Engineer: The target is a FERM domain-containing protein from a Bacteroidota bacterium.

Target sequence: MVTHSKDFEAEVRQGWFSVRRFVKDHHGKRPDLTAVLLLIGLNEVSHASESPSKEEIVDLIHVGTCTSLSIGEHYVLKQKDNQDWPHFELDKPLPSFESMRTQETYLKYYVIQYFKSKHYISDND

Starting nanobody, numbered sequentially along the chain: EVQLVESGGGLVQAGESLRLSCAASGSLFGVLAMGWYRQPPGKQREGVAAIFSDGSTEYAESVKGRFAISKANAKNTVYLQMNSLRPEDTAVYYCKVRDLPGSYWGQGTQVTVSS

Backbone model:
Amino acid sequence: MVTHSKDFEAEVRQGWFSVRRFVKDHHGKRPDLTAVLLLIGLNEVSHASESPSKEEIVDLIHVGTCTSLSIGEHYVLKQKDNQDWPHFELDKPLPSFESMRTQETYLKYYVIQYFKSKHYISDND
Amino acid sequence: EVQLVESGGGLVQAGESLRLSCAASGSLFGVLAMGWYRQPPGKQREGVAAIFSDGSTEYAESVKGRFAISKANAKNTVYLQMNSLRPEDTAVYYCKVRDLPGSYWGQGTQVTVSS
């Protein structure tokens, strides 16, 4: 069961604030985690619909989730299909989490690493 | 591993009702949507109804007003209430659960509506 240290939680809290500020500055609203995952998915799928259906939004959130977790090597981009849609495979098992909050913090950590890797936020934010 | 268990299928007369249930077990990361699909004899699988994490719903035109999807959040369970059933509703009904990193399908439950 994964529990997080106080230092890890503080790091995620600070980085998450920076992610939310970046998104607010560029998109006008402070996002929740699901909205950020959607934005990551939109960033990774170059020809996503301008007015995606609810089903397409769920698909984009899956892409955003897998892209973020691939930084931790949990998912590996296998290939893109003939519509340029990325397909991931689970490679490293995900940890068992004590709670939904612990799981959310873990995912936020990798979202933060994604934003750092794209130079949207500073490595020391 | 996540497992989906459908129940509630069977043989009924036209005009009657059935209620399908689908319970998800195992570790889910964060359920975004749950839904029902069906495959009529000799046809491709088609969407029937979906319920999203915000509580909103979507239905195929052919079932609007007759079918109602609902969920029990605490149990990760989705239901399909099927009223005024018609022979055209005969199909294998499949549950689908869409989690943050991926989706899961049930094995299917047969619904047969006789005239």

Analyst: All the structures and shifts in binding here are computed, not measured.

Engineer: Is the binder's D99N mutant affinity-enhancing, affinity-reducing or neutral toward the target?

Analyst: Affinity-reducing, by prediction. The change removes a negative charge from the binder's CDR3 while keeping the side chain's size. Neither version settles into a reliable position on the target, so no contact explains the drop. The starting design remains the parent, the design each mutant is built from and compared with.

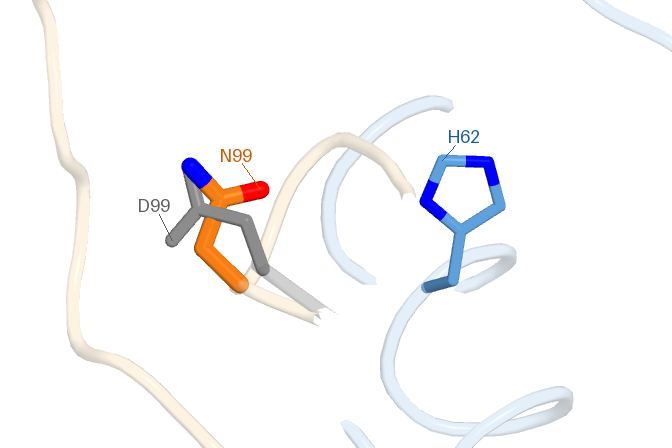
D99N near target H62, with the old side chain in gray, the new one in orange and target residues in blue. Dashes in these pictures mark polar contacts in a single prediction; the text counts only contacts that most of the models share.

Engineer: Does L32P improve binding, or is it a liability?

Analyst: It's a predicted liability. Proline in the binder's CDR1 restricts the backbone and removes an amide hydrogen, which may not suit this loop. That is conjecture, since the placement is uncertain both before and after. Leucine stays.

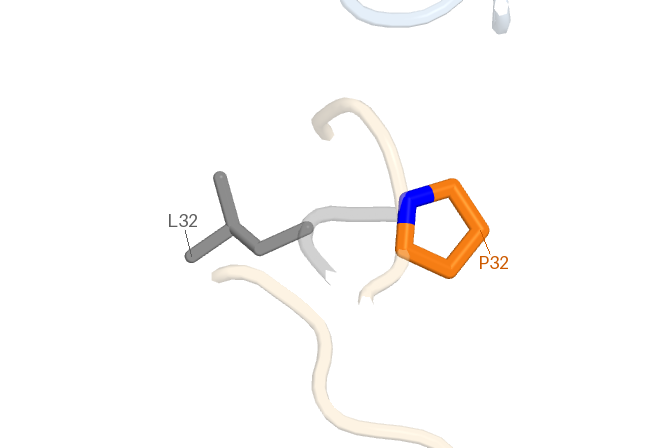
L32P, with the old binder laid onto the new pose and no target residue close enough to draw.

Engineer: Is the F52N version a better binder than the parent?

Analyst: No, it's predicted to be a poorer one. A small polar amide replaces an aromatic ring in the binder's CDR2. Again neither version docks convincingly, so I can't name a lost contact. The parent is unchanged.

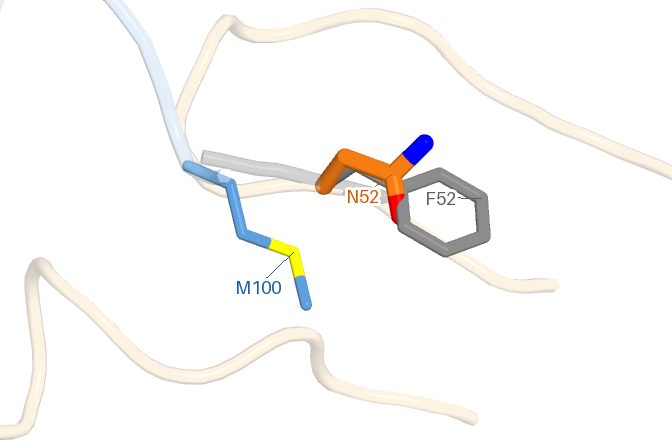
F52N near target M100, with the old binder laid onto the new pose.

Engineer: After F29W, does the binder attach better than before?

Analyst: Yes, far better in the prediction. With phenylalanine at this CDR1 position, the binder has no dependable pose. With tryptophan it has one, and the new ring rests against target L94, F97, Q103 and L107. The larger indole probably fills this mostly hydrophobic patch well enough to anchor the binder. This mutant becomes the parent.

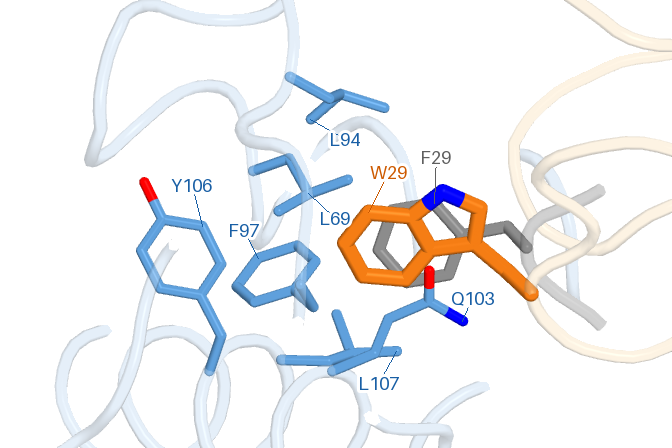
F29W among target L94, F97, Q103 and L107.

Engineer: How would you classify L100F: enhancing, reducing or neutral?

Analyst: It's computed to reduce affinity. In CDR3, the binder's L100 lies against target L37, and its backbone hydrogen-bonds to target H62. Phenylalanine keeps both contacts and also reaches target T34, I61, T65 and L107. Binder D99 gains a backbone bond to target H62, but binder P101 loses its backbone bonds to target H62 and Y75. The ring may win its extra contacts by disturbing the loop, so touching more is not necessarily a gain. Leucine stays.

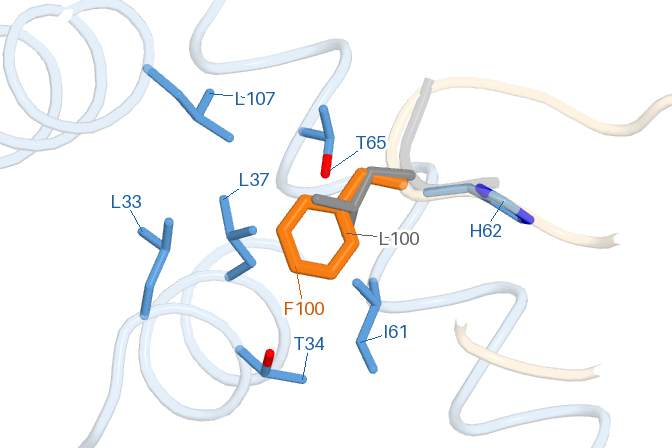
L100F with target T34, L37, I61, H62, T65 and L107.

Engineer: Is F52R an improvement or a liability?

Analyst: A large liability, as modelled. The binder's F52 sits against target K54, E55 and V58, and with arginine there the binder no longer has a reliable pose. The ring probably covers the valine and the nonpolar stems of the two charged residues, a job that suits arginine poorly. The change is dropped.

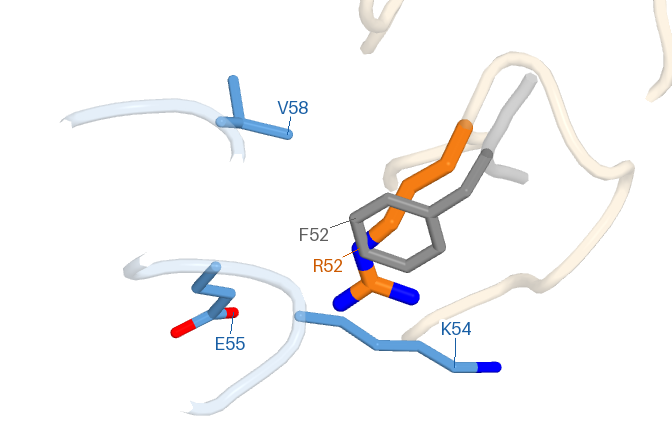
F52R beside target K54, E55 and V58.

Engineer: Does F52K make a better binder than the parent?

Analyst: No, a much poorer one is predicted. Lysine likewise gives up the ring that rests on target K54, E55 and V58, and the docking becomes uncertain. Target E55 might look like a partner for a positive charge, but target K54 is next door and could repel it. Phenylalanine stays.

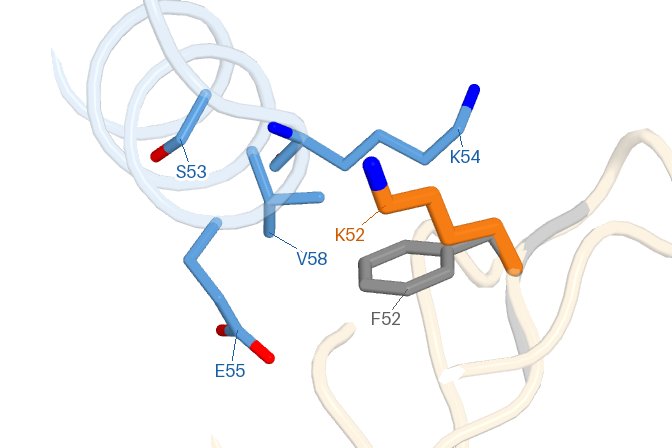
F52K laid onto the parent's pose, near target S53, K54, E55 and V58.

Engineer: With D54V, does the binder hold the target better?

Analyst: No, it's expected to hold far less well. The binder's D54, in CDR2, forms a salt bridge with the target's K54. Valine makes no lasting contact, and binder S56 also loses its hydrogen bond to that lysine. The aspartate seems to support a small polar network that a hydrophobic side chain cannot maintain, so it stays.

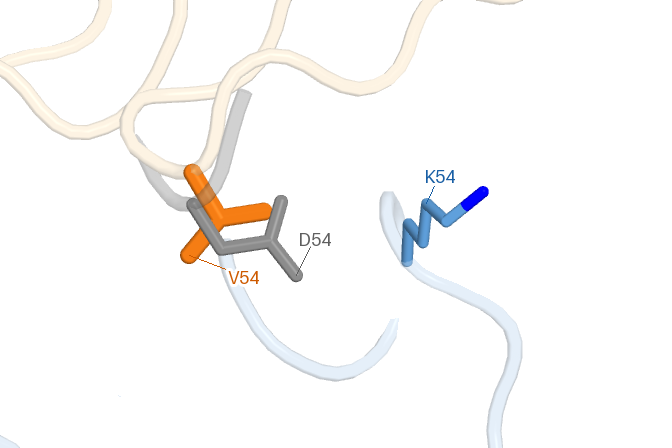
D54V opposite target K54.

Engineer: Is P101V affinity-enhancing, affinity-reducing or neutral?

Analyst: Affinity-enhancing, the prediction says. The binder's P101, in CDR3, leans on target Y75 and makes backbone hydrogen bonds to target H62 and Y75. Valine keeps the bond to Y75 and nestles against target T65 and L94 instead. Binder D99 now bonds through its backbone to target H62, and binder L100 to target T65.

Farther off, binder W29 loses touch with target L107 and binder F52 with target V58, while binder E58 is no longer close to the like-charged target E55. Replacing the rigid proline plausibly lets the loop settle better while keeping a nonpolar side chain there. This is the new parent.

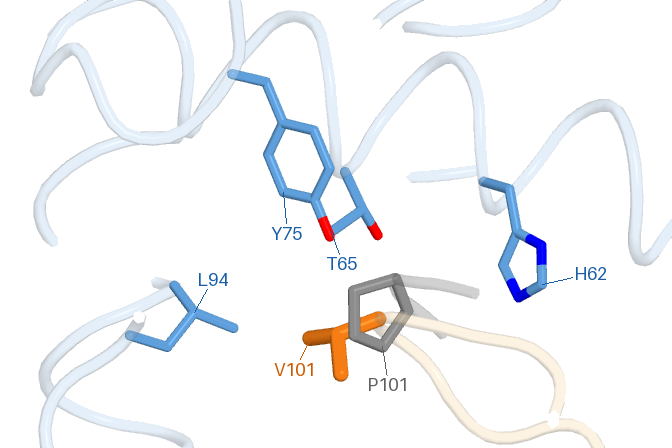
P101V with target H62, T65, Y75 and L94.

Engineer: Does F52Y help binding or hurt it?

Analyst: Neither; it's predicted to be neutral. Tyrosine preserves the ring's contact with target K54 and E55 and adds a hydrogen bond to E55. That bond may only repay the cost of taking the polar groups out of water. Set beside the asparagine, arginine and lysine mutants, this suggests the aromatic ring is what matters. The parent keeps F52.

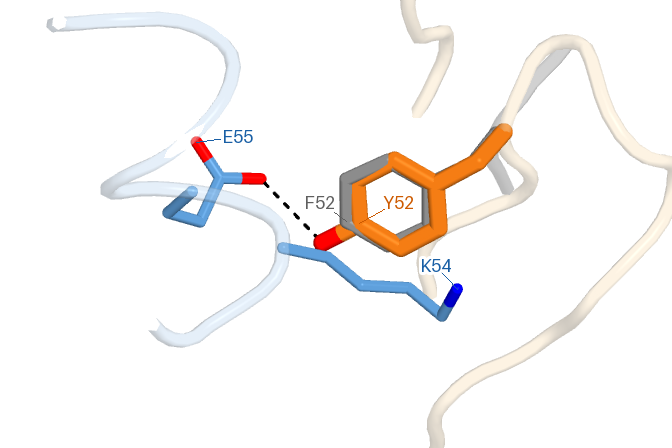
F52Y against target K54 and E55.

Engineer: Is the V101L version a better binder than the parent?

Analyst: No, they're predicted to be on par. Leucine still meets target L94, but trades the contact with target T65 and the backbone bond to target Y75 for packing against that tyrosine. The backbone bonds from binder D99 and L100 to target H62 and T65 disappear. In return, binder S27 hydrogen-bonds to target Q103, binder F52 reaches target V58, and binder L100 reaches target L37. The gains and losses apparently cancel, and valine stays.

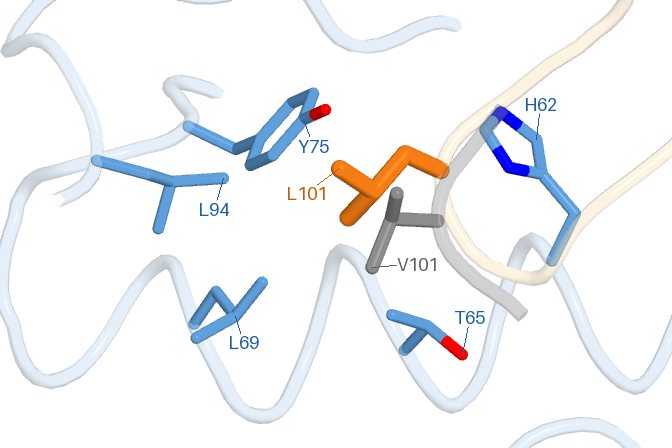
V101L with target H62, T65, Y75 and L94.

Engineer: After L32M, does the binder attach any better?

Analyst: No, it attaches far less well in the model. Leucine and methionine at this CDR1 position both touch target V58 and I61. Binder F52 gains contact with target V58, and binder D99 loses its backbone bond to target H62, but the neutral V101L mutant shows those shifts too. The contacts don't explain so large a drop. Perhaps branched leucine fits more snugly than flexible methionine. L32 stays.

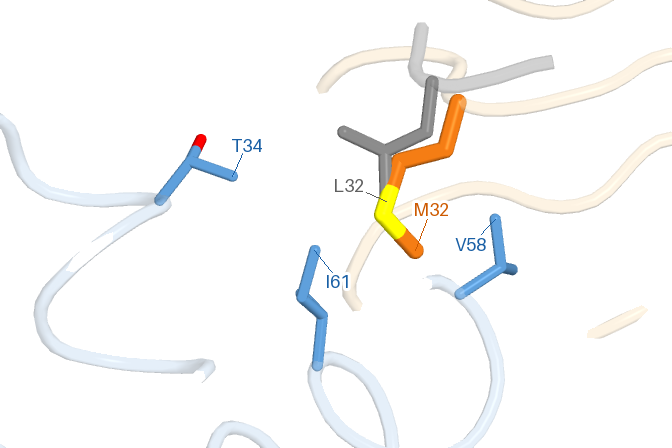
L32M near target T34, V58 and I61.

Engineer: Which class does V101S fall into: enhancing, reducing or neutral?

Analyst: Strongly affinity-reducing, by prediction. Serine gives up valine's contacts with target T65 and L94 and its backbone bond to target Y75. It bonds through its backbone to target H62, while binder D99 stops doing so. Binder W29 and L100 pick up target L107 and L37, respectively, without rescuing it. Since leucine is tolerated here, serine is probably too small and polar. The parent keeps valine.

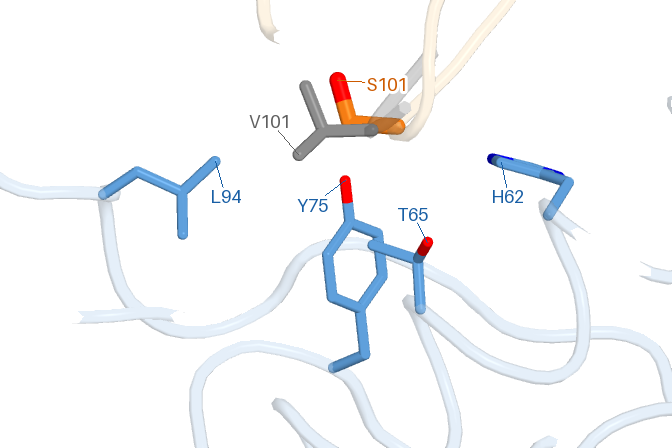
V101S with target H62, T65, Y75 and L94.

Engineer: Does G30L improve binding, or is it a liability?

Analyst: Neither; the computed effect is neutral. The binder's G30, in CDR1, has no persistent contact, and leucine only grazes target T34 and M100. Binder W29, F52 and L100 gain target L107, V58 and L37, respectively, while binder D99 loses its backbone bond to target H62. There seems to be room for a side chain, but little for a hydrophobic one to grip. The change isn't kept.

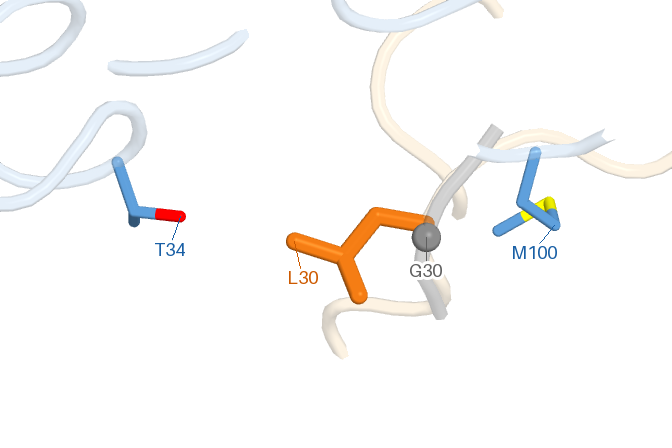
G30L near target T34 and M100.

Engineer: Does L100D give a better binder than the parent?

Analyst: No, a far poorer one is expected. In this parent, binder L100 rests on target T34 and makes a backbone bond to target T65. Aspartate loses both, and the whole binder shifts. The new residue's backbone bonds to target H62 in place of binder D99, and binder W29 reaches target L107. A charge is probably costly in these largely nonpolar surroundings. Since phenylalanine also falls short, size seems to matter as well as hydrophobicity. Leucine stays.

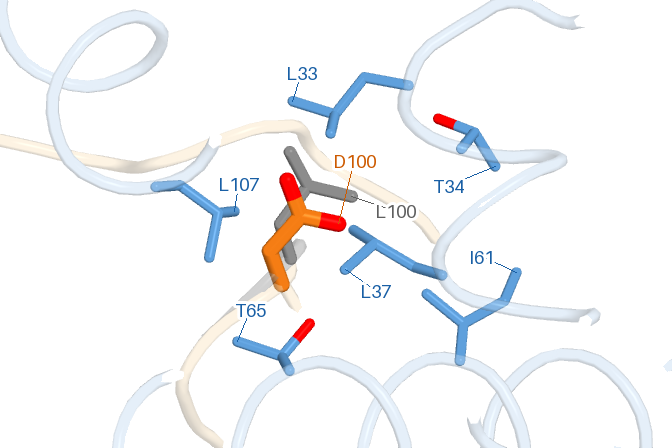
L100D among target L33, T34, L37, I61, T65 and L107.

Engineer: With G30R, does the binder attach better than before?

Analyst: Yes, it's predicted to attach better. Where glycine offers no steady contact, arginine forms a salt bridge with target E104. Binder W29 regains target L107, although binder V101 loses its contact with target L94 and its backbone bond to target Y75. G30L also restores the tryptophan contact without any benefit, so the charge pair is the likelier cause. This mutant becomes the parent.

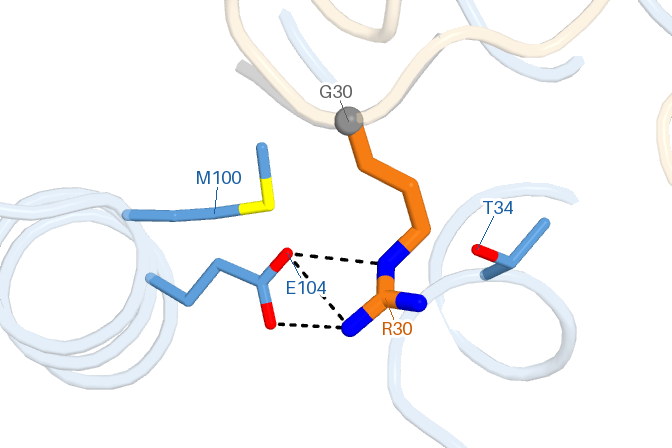
G30R with target T34, M100 and E104.

Engineer: Is E58S affinity-enhancing, affinity-reducing or neutral?

Analyst: Neutral, as modelled. The binder's E58, in CDR2, only brushes target K54, and serine makes no stable contact. Binder V101 recovers target L94, with no clear benefit. Unlike binder D54, this acidic residue seems peripheral. The parent is unchanged.

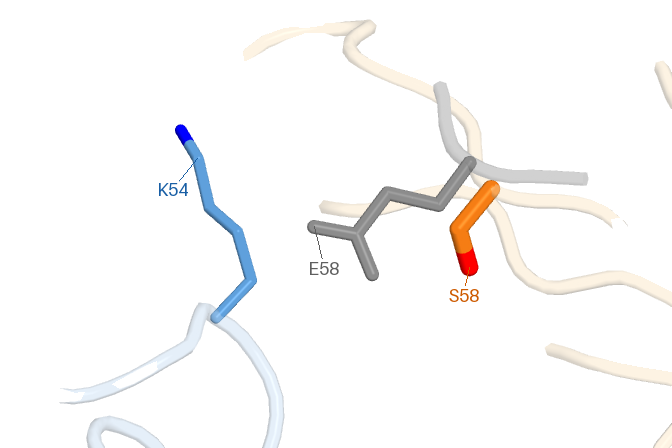
E58S near target K54.

Engineer: Which design comes out best overall?

Analyst: The one carrying F29W+G30R+P101V. It has a confidently modelled interface and is predicted to bind far better than the starting design.

Its sequence is: EVQLVESGGGLVQAGESLRLSCAASGSLWRVLAMGWYRQPPGKQREGVAAIFSDGSTEYAESVKGRFAISKANAKNTVYLQMNSLRPEDTAVYYCKVRDLVGSYWGQGTQVTVSS

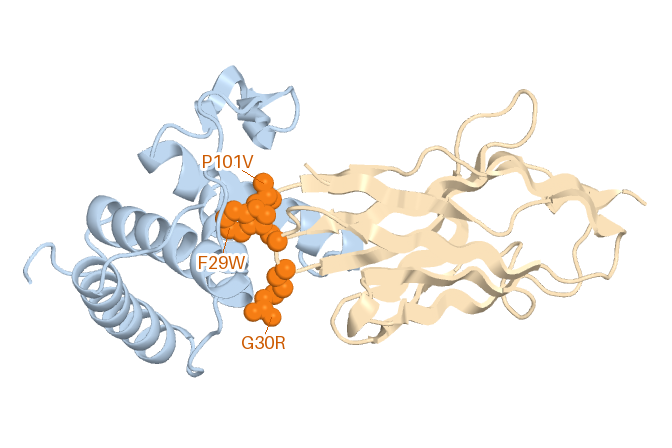
The final complex, with the target in pale blue, the binder in pale orange and the side chains that differ from the start as orange spheres.

Engineer: What does this target want from a binder?

Analyst: In CDR1, the predictions favor tryptophan at binder position 29 against target F97, Q103 and L107, arginine at 30 paired with target E104, and leucine at 32 against target V58 and I61. In CDR2, they favor phenylalanine or tyrosine at 52 over target K54 and E55, and aspartate at 54, which joins binder S56 in holding target K54.

In CDR3, they favor leucine at 100 and valine or leucine at 101, although valine has no steady contact in the final model. The backbones of binder D99 and L100 bond to target H62 and T65. Binder R98 forms salt bridges with target E55 and D59, and binder L28's backbone bonds to target Q103, but neither position is varied here.

The predictions argue against a positive charge at binder position 52, losing the acid at 54, methionine at 32, a charge or bulky ring at 100, and serine at 101. An added contact or hydrogen bond is not enough by itself: the changes they favor suit the local chemistry, such as a broad ring on a hydrophobic patch or a charge within reach of its opposite.